# Fitting a Minibinder to a Cytosine Permease

A tryptophan, surrounded by phenylalanines and aliphatic side chains, marks the helical face of this site on the cytosine permease of Roseateles sp. Alongside it lie a proline-rich loop and a pair of arginines. An 89-residue minibinder covers the site with its first two helices and the loop between them. All structures and binding effects described here come from computation rather than measurement.

Target sequence: MTGQLVADFFAGAFLANAVPHFVAGSMGRRFQTPFANPPGRGLSSPTVNVLWGFFNFVAGILLGWRVSAISLDSPVDAITFAAGMLALGLFLAHRFGAIYSPKEGATEASR

Starting binder: SPLKSLFILMYEIMRAEGGDDDDYEFDPSDYDSDEDLAGADLWELFATLAPVAVFKALGDDEYAEEIAERHQRRMARQAAARRAAEEAQ

In silico complex, binder last:
């Protein structure tokens, strides 16, 4: 049961992580990946971003179906999965919000 | 397995664009803060966990283990670089 909830959470997180990479790449934009230099700050090509998004999507699906056997009939499983999606999405929003507007946002916040 | 070979090719395309891990010189000063660095480390963990999960599901435990070992070597190099940067201060 505890291992299933951890799997639920990471399944949601992987699916959320897939979204920005697949979207940016399929729109022809470069975006950060852990494969670039420096990791997490450097930009990867649109193709690499589509592929990375795909790997995260597949990992999320595999973890949800194979390990967790996620059921929408189980409120705890569904909520945990949604929490993983939201937590990772908020992490990404915070991280890339800072990267894309660091000077203006930091200056106003640190006044 | 053609499916397995396809996934290996896709993974290697991603790795190749970032350059060889052995040629990479980690520099902590590329990051704005400890929070920035911790975020990058968390995200790099995802760069290991997602492919490992995929290749284990494809039945290629050997390739999955290679990916995990590469991550460990990378983290060790990053730890050494942080220690060297602290000593230089």
């Amino acid at each position: 049961m505890t291992g299933q909830l951890v799997a639920d959470f990471f399944a949601g997180a992987f699916l959320a992580n897939a979204v920005p990479h697949f979207v940016a790449g399929s729109m022809g934009r470069r975006f950060q990946t852990p494969f670039a230099n420096p990791p997490g700050r450097g930009l990867s090509s649109p193709t690499v971003n589509v592929l990375w998004g795909f790997f995260n999507f597949v990992a999320g699906i595999l973890l949800g179906w194979r390990v967790s056997a996620i059921s929408l009939d189980s409120p705890v499983d569904a909520i945990t999965f949604a929490a993983g999606m939201l937590a990772l999405g908020l992490f990404l929003a915070h991280r890339f919000g800072a990267i894309y507007s660091p000077k203006e946002g930091a200056t106003e916040a640190s006044r | 397995s053609p499916l397995k070979s396809l996934f290996i090719l896709m993974y290697e395309i991603m790795r190749a664009e970032g350059g060889d891990d052995d040629d990479y010189e980690f520099d902590p000063s590329d990051y704005d803060s400890d929070e920035d660095l911790a975020g990058a480390d968390l995200w790099e963990l995802f760069a290991t966990l997602a492919p490992v999960a995929v290749f284990k599901a494809l039945g290629d435990d050997e390739y999955a283990e290679e990916i995990a070992e590469r991550h460990q070597r990378r983290m060790a190099r990053q730890a050494a670089a942080r220690r060297a940067a602290e000593e230089a201060q």

Each step makes several substitutions in the running best, initially the starting binder. They are carried forward only where stated.

## The arginine rim and its neighbors

Step 1 makes D36Y, E44I, A47S and V54F in helix 2. Binder D36 forms salt bridges with target R41 and R95, while E44 grazes the target loop. Binder A47 rests on target P34 and W52, and V54 on target F55 and A59. In silico, these substitutions should lower affinity for the target. Y36 lies against target R41 without either salt bridge, and S47 loses target W52. These losses probably outweigh the wider reach of the new phenylalanine.

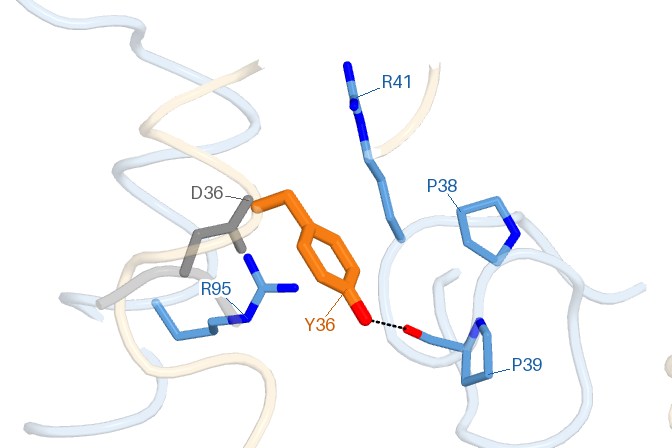
D36Y beside target R41 and R95, with the old side chain gray, the new one orange and target residues blue. Here and below, any dashes link polar atoms that lie close in one sampled model; some don't hold up in repeat predictions, and the text doesn't count them.

Step 2 combines Y31D, A40D and F46L. Binder loop residue Y31 contacts target P38 and R41 and hydrogen-bonds to the target P39 backbone. In helix 2, A40 makes only glancing contact, whereas F46 occupies a pocket lined by target F10, A13, F14, N17 and L88. The binder bearing these substitutions is predicted to engage the target less tightly than the running best does. D40 pairs with both target arginines, but D31 hardly reaches the surface and L46 retains only target F10. The added charge pairing apparently cannot replace the aromatic packing.

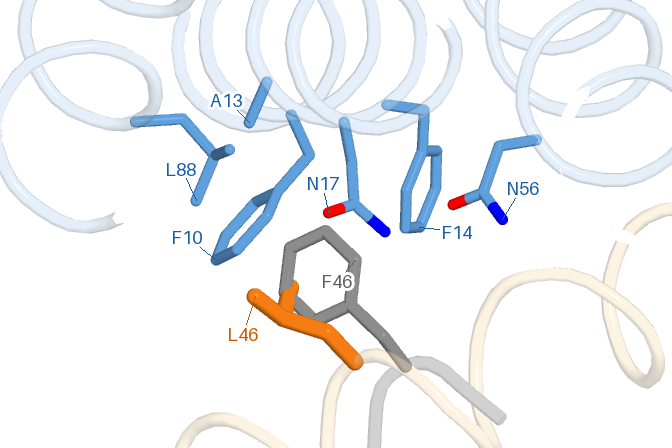
F46L among target F10, A13, F14, N17 and L88.

## The hydrophobic face and the proline-rich loop

Step 3 tries M14F and R74L. Binder M14, in helix 1, nestles among target F35, V48, L51, W52 and F55; R74, in helix 3, brushes target P39. Versus the running best, this variant is expected to be about an equally good binder. The phenylalanine keeps the methionine's partners except target V48, and L74 makes no lasting contact. Position 14 seems to accept another large hydrophobic residue.

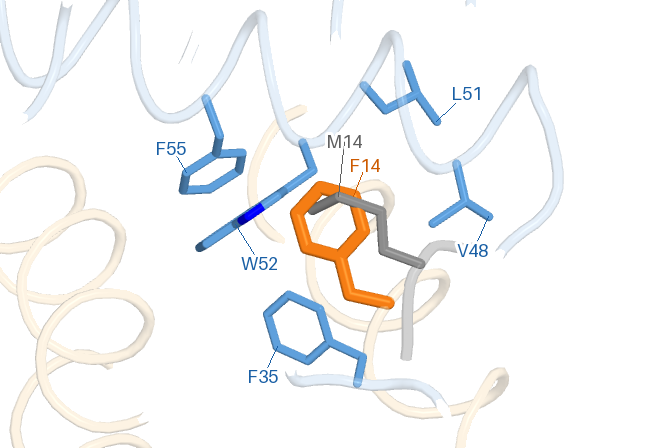
M14F among target F35, V48, L51, W52 and F55.

Step 4 pairs Y31W with R74M, replacing the tyrosine against target P38, P39 and R41 and the arginine near target P39. Carrying both, the binder forms a modelled interaction much weaker than that of the running best. M74 settles on target P39, but W31 only skims target R41, and binder E17 loses its hydrogen bonds to target S45. The bulkier indole may fit poorly in the tyrosine's place and shift the binder.

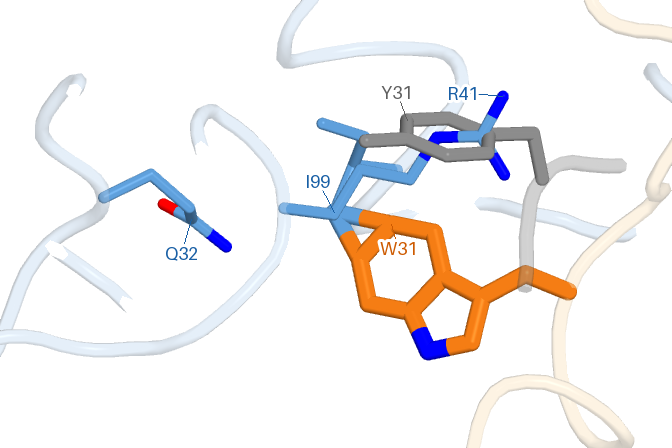
Y31W near target Q32, R41 and I99, with the old binder superimposed on the new pose.

Step 5 introduces M14Q, G18L and L49F. Binder M14 sits in its hydrophobic cluster, the G18 backbone hydrogen-bonds to target N37, and L49 in helix 2 lightly touches target F14. For the complex, this is predicted to be a strongly affinity-reducing change. No reliable bound arrangement emerges, so the new contacts are unknown. A polar amide among hydrophobic residues, or crowding where glycine stood, could contribute.

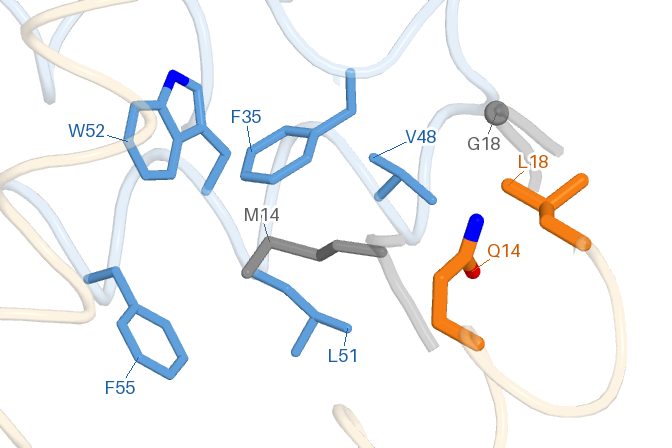
M14Q and G18L superimposed on the earlier pose, with target F35, V48 and W52.

Step 6 makes L42S, F46R and F55Y in helix 2. Binder L42 contacts target F91, F46 occupies the pocket, and binder F55 meets the target's own F55. Adding these substitutions should, by prediction, make binding far weaker. The variant cannot be placed with confidence. All three increase polarity at largely nonpolar contacts, a plausible cost that cannot be assigned to any one of them.

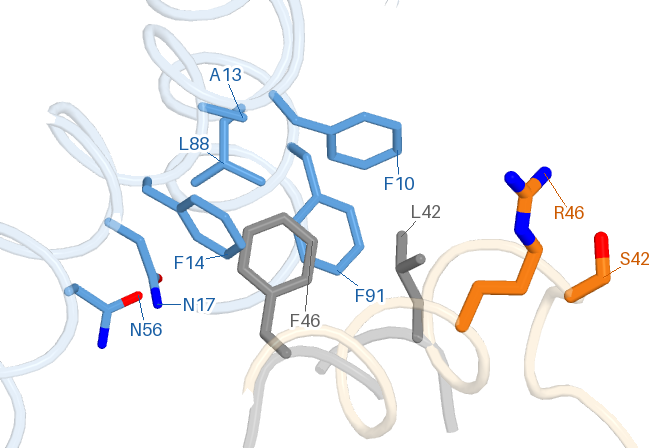
F46R and L42S superimposed on the earlier pose, near target F14, N17, L88 and F91.

Step 7 tests I13L, M14L and D30V. Binder I13 touches target L51 beside the M14 cluster, and loop residue D30 touches target P38. In silico, the set should not appreciably alter affinity. L13 loses steady contact, but L14 and V30 preserve their predecessors' partners, again suggesting that hydrophobic bulk matters more than exact shape at position 14.

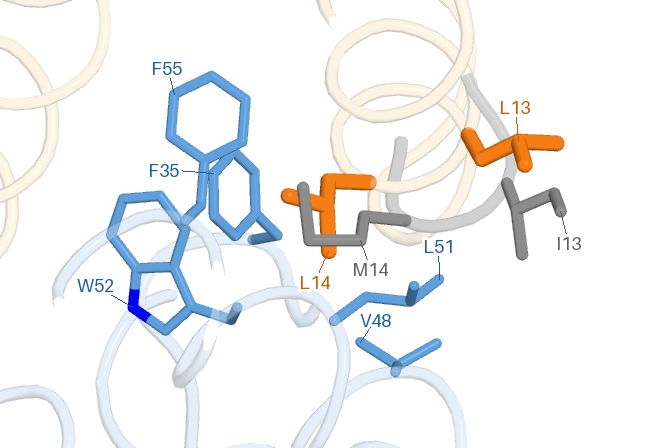
M14L and I13L beside target F35, V48, L51, W52 and F55.

## Where the helices meet the target loop

Step 8 brings together D22E, A40S, L42F and W43E. Binder D22 has no stable partner, A40 grazes target P39 and R95, and L42 contacts target F91. Binder W43 hydrogen-bonds to target N17 and spreads over a surface including target H21, P34, F91 and F96. The binder bearing this set is predicted to engage the target more tightly than the running best does, and all four substitutions are carried forward.

E43 forms a salt bridge with target R95, S40 hydrogen-bonds to the target P39 backbone, and F42 spans target L88 and F91. E22 remains free. Together, the new interactions appear to repay the loss of the tryptophan's broad contact, although their separate shares are unknown.

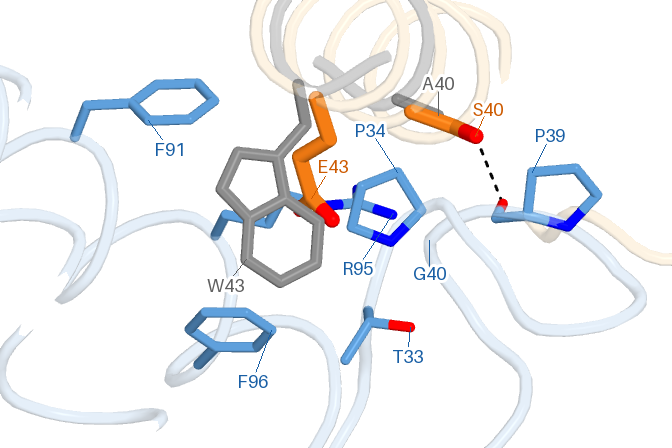
W43E and A40S with target P34, P39, F91, R95 and F96.

Step 9 applies M10W, Y11V and D30V. In helix 1, M10 lies on target L51, F54 and F55, and Y11 on target F35 and F55; loop residue D30 touches target P38. Versus the running best, this variant is predicted to be much the weaker binder. Its placement is uncertain. Since D30V was tolerated in step 7, crowding at position 10 or lost packing at 11 is the likelier cause.

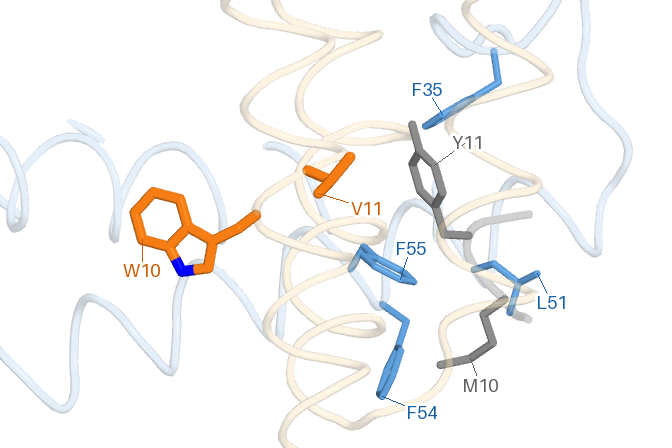
M10W and Y11V superimposed on the earlier pose, against target F35, L51, F54 and F55.

Step 10 makes F7M, M10Q, E35D and A47V. Binder F7 and M10 share target F54 and F55, E35 hydrogen-bonds to target H94, and A47 fits against target P34, F35 and W52. Carrying these substitutions, the binder forms a computed interaction far weaker than that of the running best. Q10 loses target F55 and D35 loses the hydrogen bond, while M7 and V47 keep the same neighbors. These modest changes do not fully explain so large a drop.

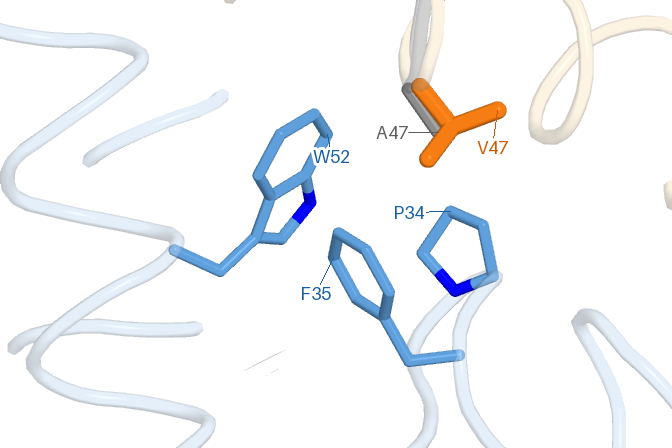
A47V against target P34, F35 and W52.

Step 11 combines D32I and L49Q. Binder loop residue D32 forms a salt bridge with target R41, and L49 now rests on target F14. For the complex, the pair is modelled as a sharply affinity-reducing change. I32 has no steady partner, and Q49 stays against target F14. Removing a charge pair and making a hydrophobic contact polar may both cost affinity.

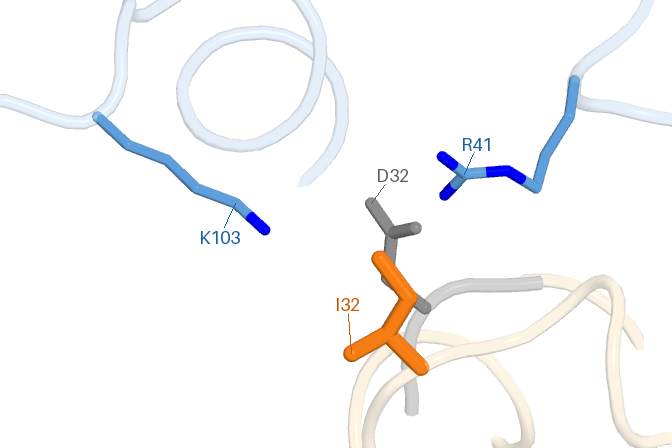
D32I near target R41 and K103.

Step 12 tries E17D and Q78R. Binder E17, in helix 1, contacts target S44 and V48 and hydrogen-bonds to the target S45 backbone; Q78, in helix 3, skims target P39. Adding the pair is expected to leave binding about the same. The shorter D17 bonds to target S44 instead, and R78 stays peripheral. This looks like a roughly even exchange, although binder S40 also loses its hydrogen bond.

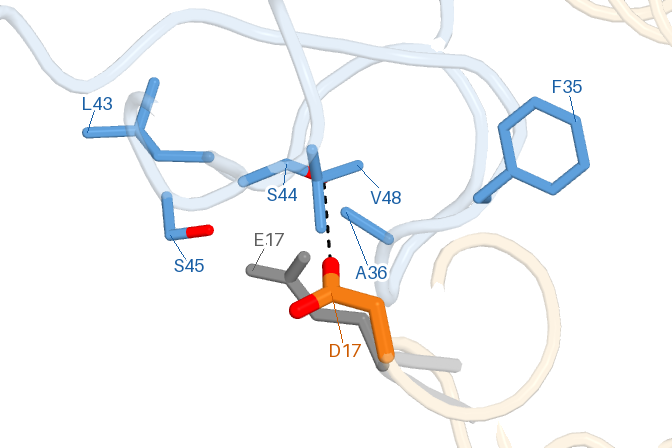
E17D beside target S44, S45 and V48.

## Helix 2 and the aromatic pocket

Step 13 joins E17D to L37I and A53I. Binder E17 again starts bonded to target S45, L37 has no persistent contact, and A53 scarcely reaches target A59 and L62. In silico, the combination should raise affinity, and all three substitutions enter the running best. D17 bonds to target S44, I37 stays off the interface, and I53 presses against target F14, A59 and L62. Because the previous E17D variant was neutral, filling the space at position 53 is the likeliest explanation.

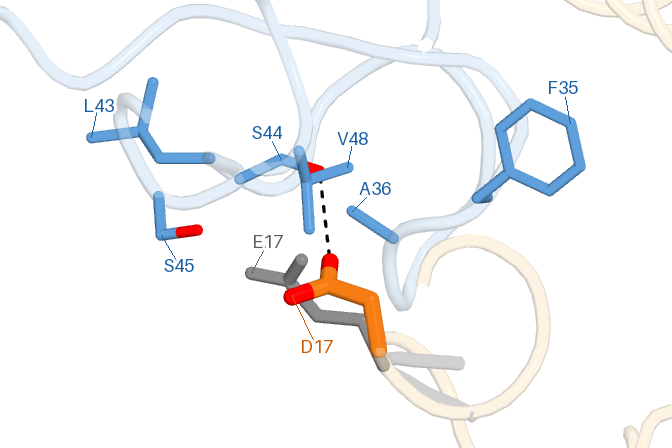
E17D with target F35, S44, S45 and V48.

Step 14 introduces A47P, A50M and V54I. Binder A47 touches target P34, F35 and W52; A50 touches target F14 and W52; and V54 touches target F55, V58 and A59. The binder bearing these substitutions is predicted to engage the target far less tightly than the running best does. M50 extends to target N56 and A59, and I54 keeps its partners, but P47 retains only target P34. Proline may distort the helix, and methionine may crowd a close fit.

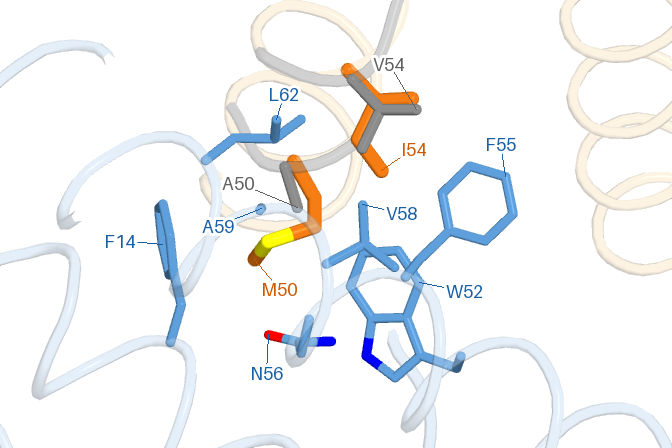
A50M and V54I facing target F14, W52, F55, N56 and A59.

Step 15 pairs M14T with F46Y, altering both the methionine in the cluster around target W52 and the phenylalanine in the pocket. Versus the running best, this variant is probably the weaker binder, as modelled. T14 reaches only target F35, and Y46 loses target F10 and L88. Threonine seems too short for the cluster, and the tyrosine hydroxyl may displace its ring.

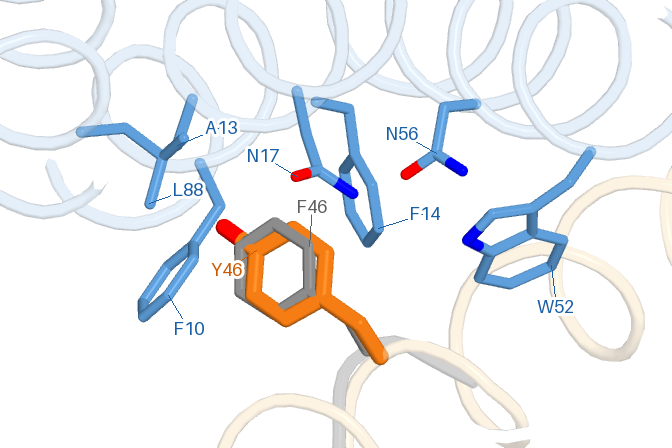
F46Y among target F10, A13, F14, N17 and L88.

Step 16 makes F46W and Q78R. Binder F46 contacts target F10, A13, F14, N17 and L88, while Q78 now has no steady partner. Carrying both, the binder forms a predicted interaction stronger than that of the running best, and both are kept. W46 preserves the pocket contacts, adds target W52 and hydrogen-bonds to target N56. R78 merely brushes target P39 and was part of a neutral pair in step 12, so the gain probably comes from the indole's larger surface and its NH donor.

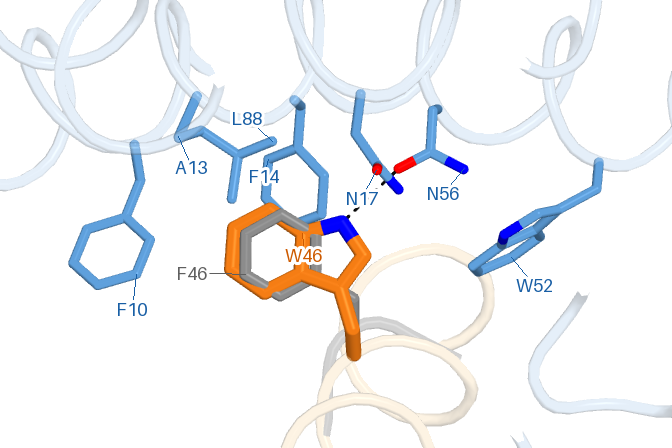
F46W among target F10, F14, N17, W52, N56 and L88.

## Between the pocket and the rim

Step 17 tests A16G, E43Y, W46F and I53S. Binder A16 lies off the interface in helix 1, E43 pairs with target R95, W46 bonds to target N56, and I53 covers target F14, A59, L62 and L63. For the complex, this is computed to be a strongly affinity-reducing change. Y43 trades the salt bridge for packing and a hydrogen bond to target H21, F46 loses target W52 and N56, and S53 barely reaches target F14. The combined losses probably outweigh what the tyrosine adds.

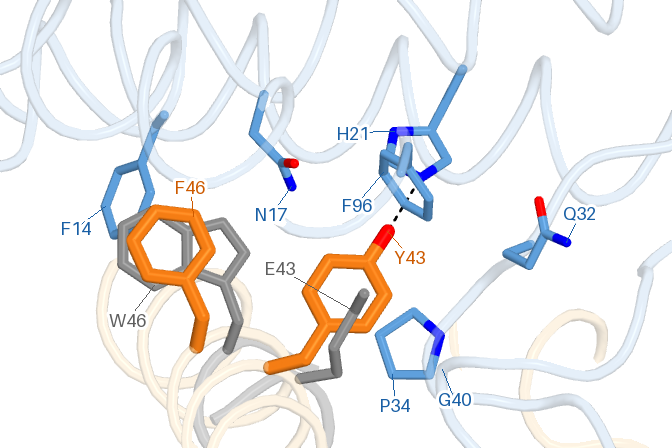
W46F and E43Y with target F14, N17, H21, P34 and F96.

Step 18 applies F7R, G39A, E43D and R78L. Binder F7 lies on target F54, F55 and V58, G39 grazes target R95, E43 pairs with that arginine, and R78 skims target P39. Adding this set is expected to make binding much weaker. A39 gains contact with target R95, but R7 and L78 have no stable partners and D43 lacks the salt bridge. Arginine likely suits the hydrophobic face poorly, and aspartate may be too short at position 43.

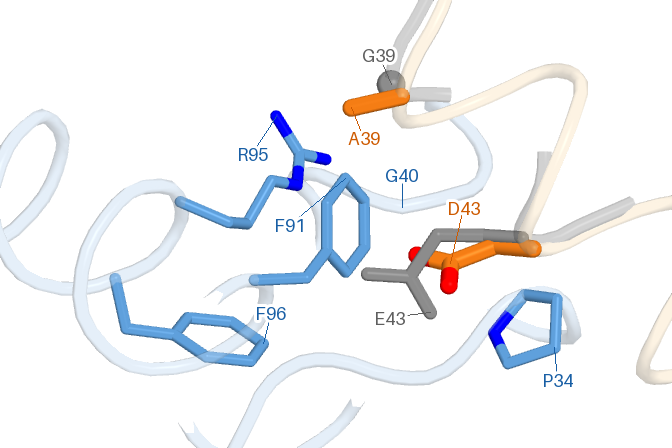
E43D and G39A near target P34, G40 and R95.

Step 19 combines Y31M and S40E. Binder Y31 rests on target P38 and R41, and S40 hydrogen-bonds to the target P39 backbone. In silico, the pair should greatly lower affinity. E40 gains a salt bridge with target R41, but M31 disengages and binder D32 loses its bridges to target R41 and K103. The tyrosine may help position the binder loop, or the new acid may compete for the arginine.

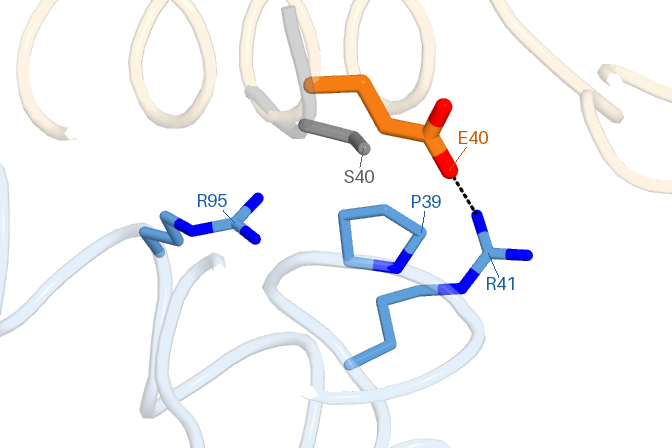
S40E beside target P39, R41 and R95.

## The whole interface

The best design overall comes from step 16 and is predicted to bind far more strongly than the start, with a confidently modelled interface. It carries E17D, D22E, L37I, A40S, L42F, W43E, F46W, A53I and Q78R.

Final binder: SPLKSLFILMYEIMRADGGDDEDYEFDPSDYDSDEDIAGSDFEELWATLAPVIVFKALGDDEYAEEIAERHQRRMARRAAARRAAEEAQ

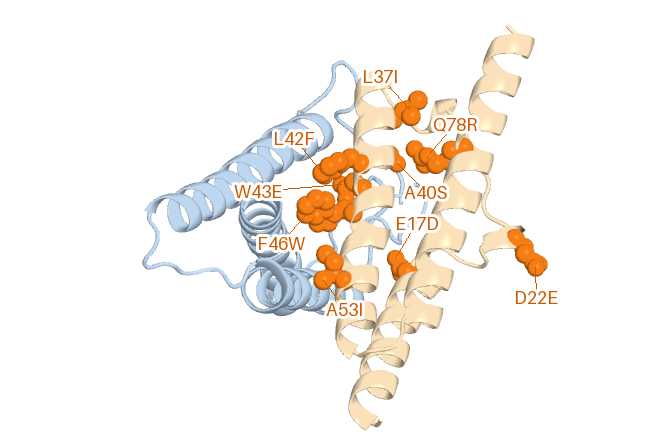
The final complex, with the target pale blue, the binder pale orange and side chains that differ from the start as orange spheres.

Against the face around target W52 and F55, the predictions favor broad hydrophobic coverage from binder F7, M10, Y11 and M14, with leucine or phenylalanine also tolerated at 14. On binder helix 2, they favor size matched to space: phenylalanine at 42, a hydrogen-bonding tryptophan at 46, isoleucine at 53 and small alanines at 47 and 50.

At the rim, they favor binder acids D32, D36 and E43 opposite target R41, R95 and K103. Binder Y31, S40 and either acid at 17 complement the target loop.

Because substitutions came in groups, the cautions are inferences. The predictions disfavor polar replacements on the hydrophobic face, proline within helix 2, replacement of binder Y31, and new salt bridges gained at the expense of that loop's existing contacts.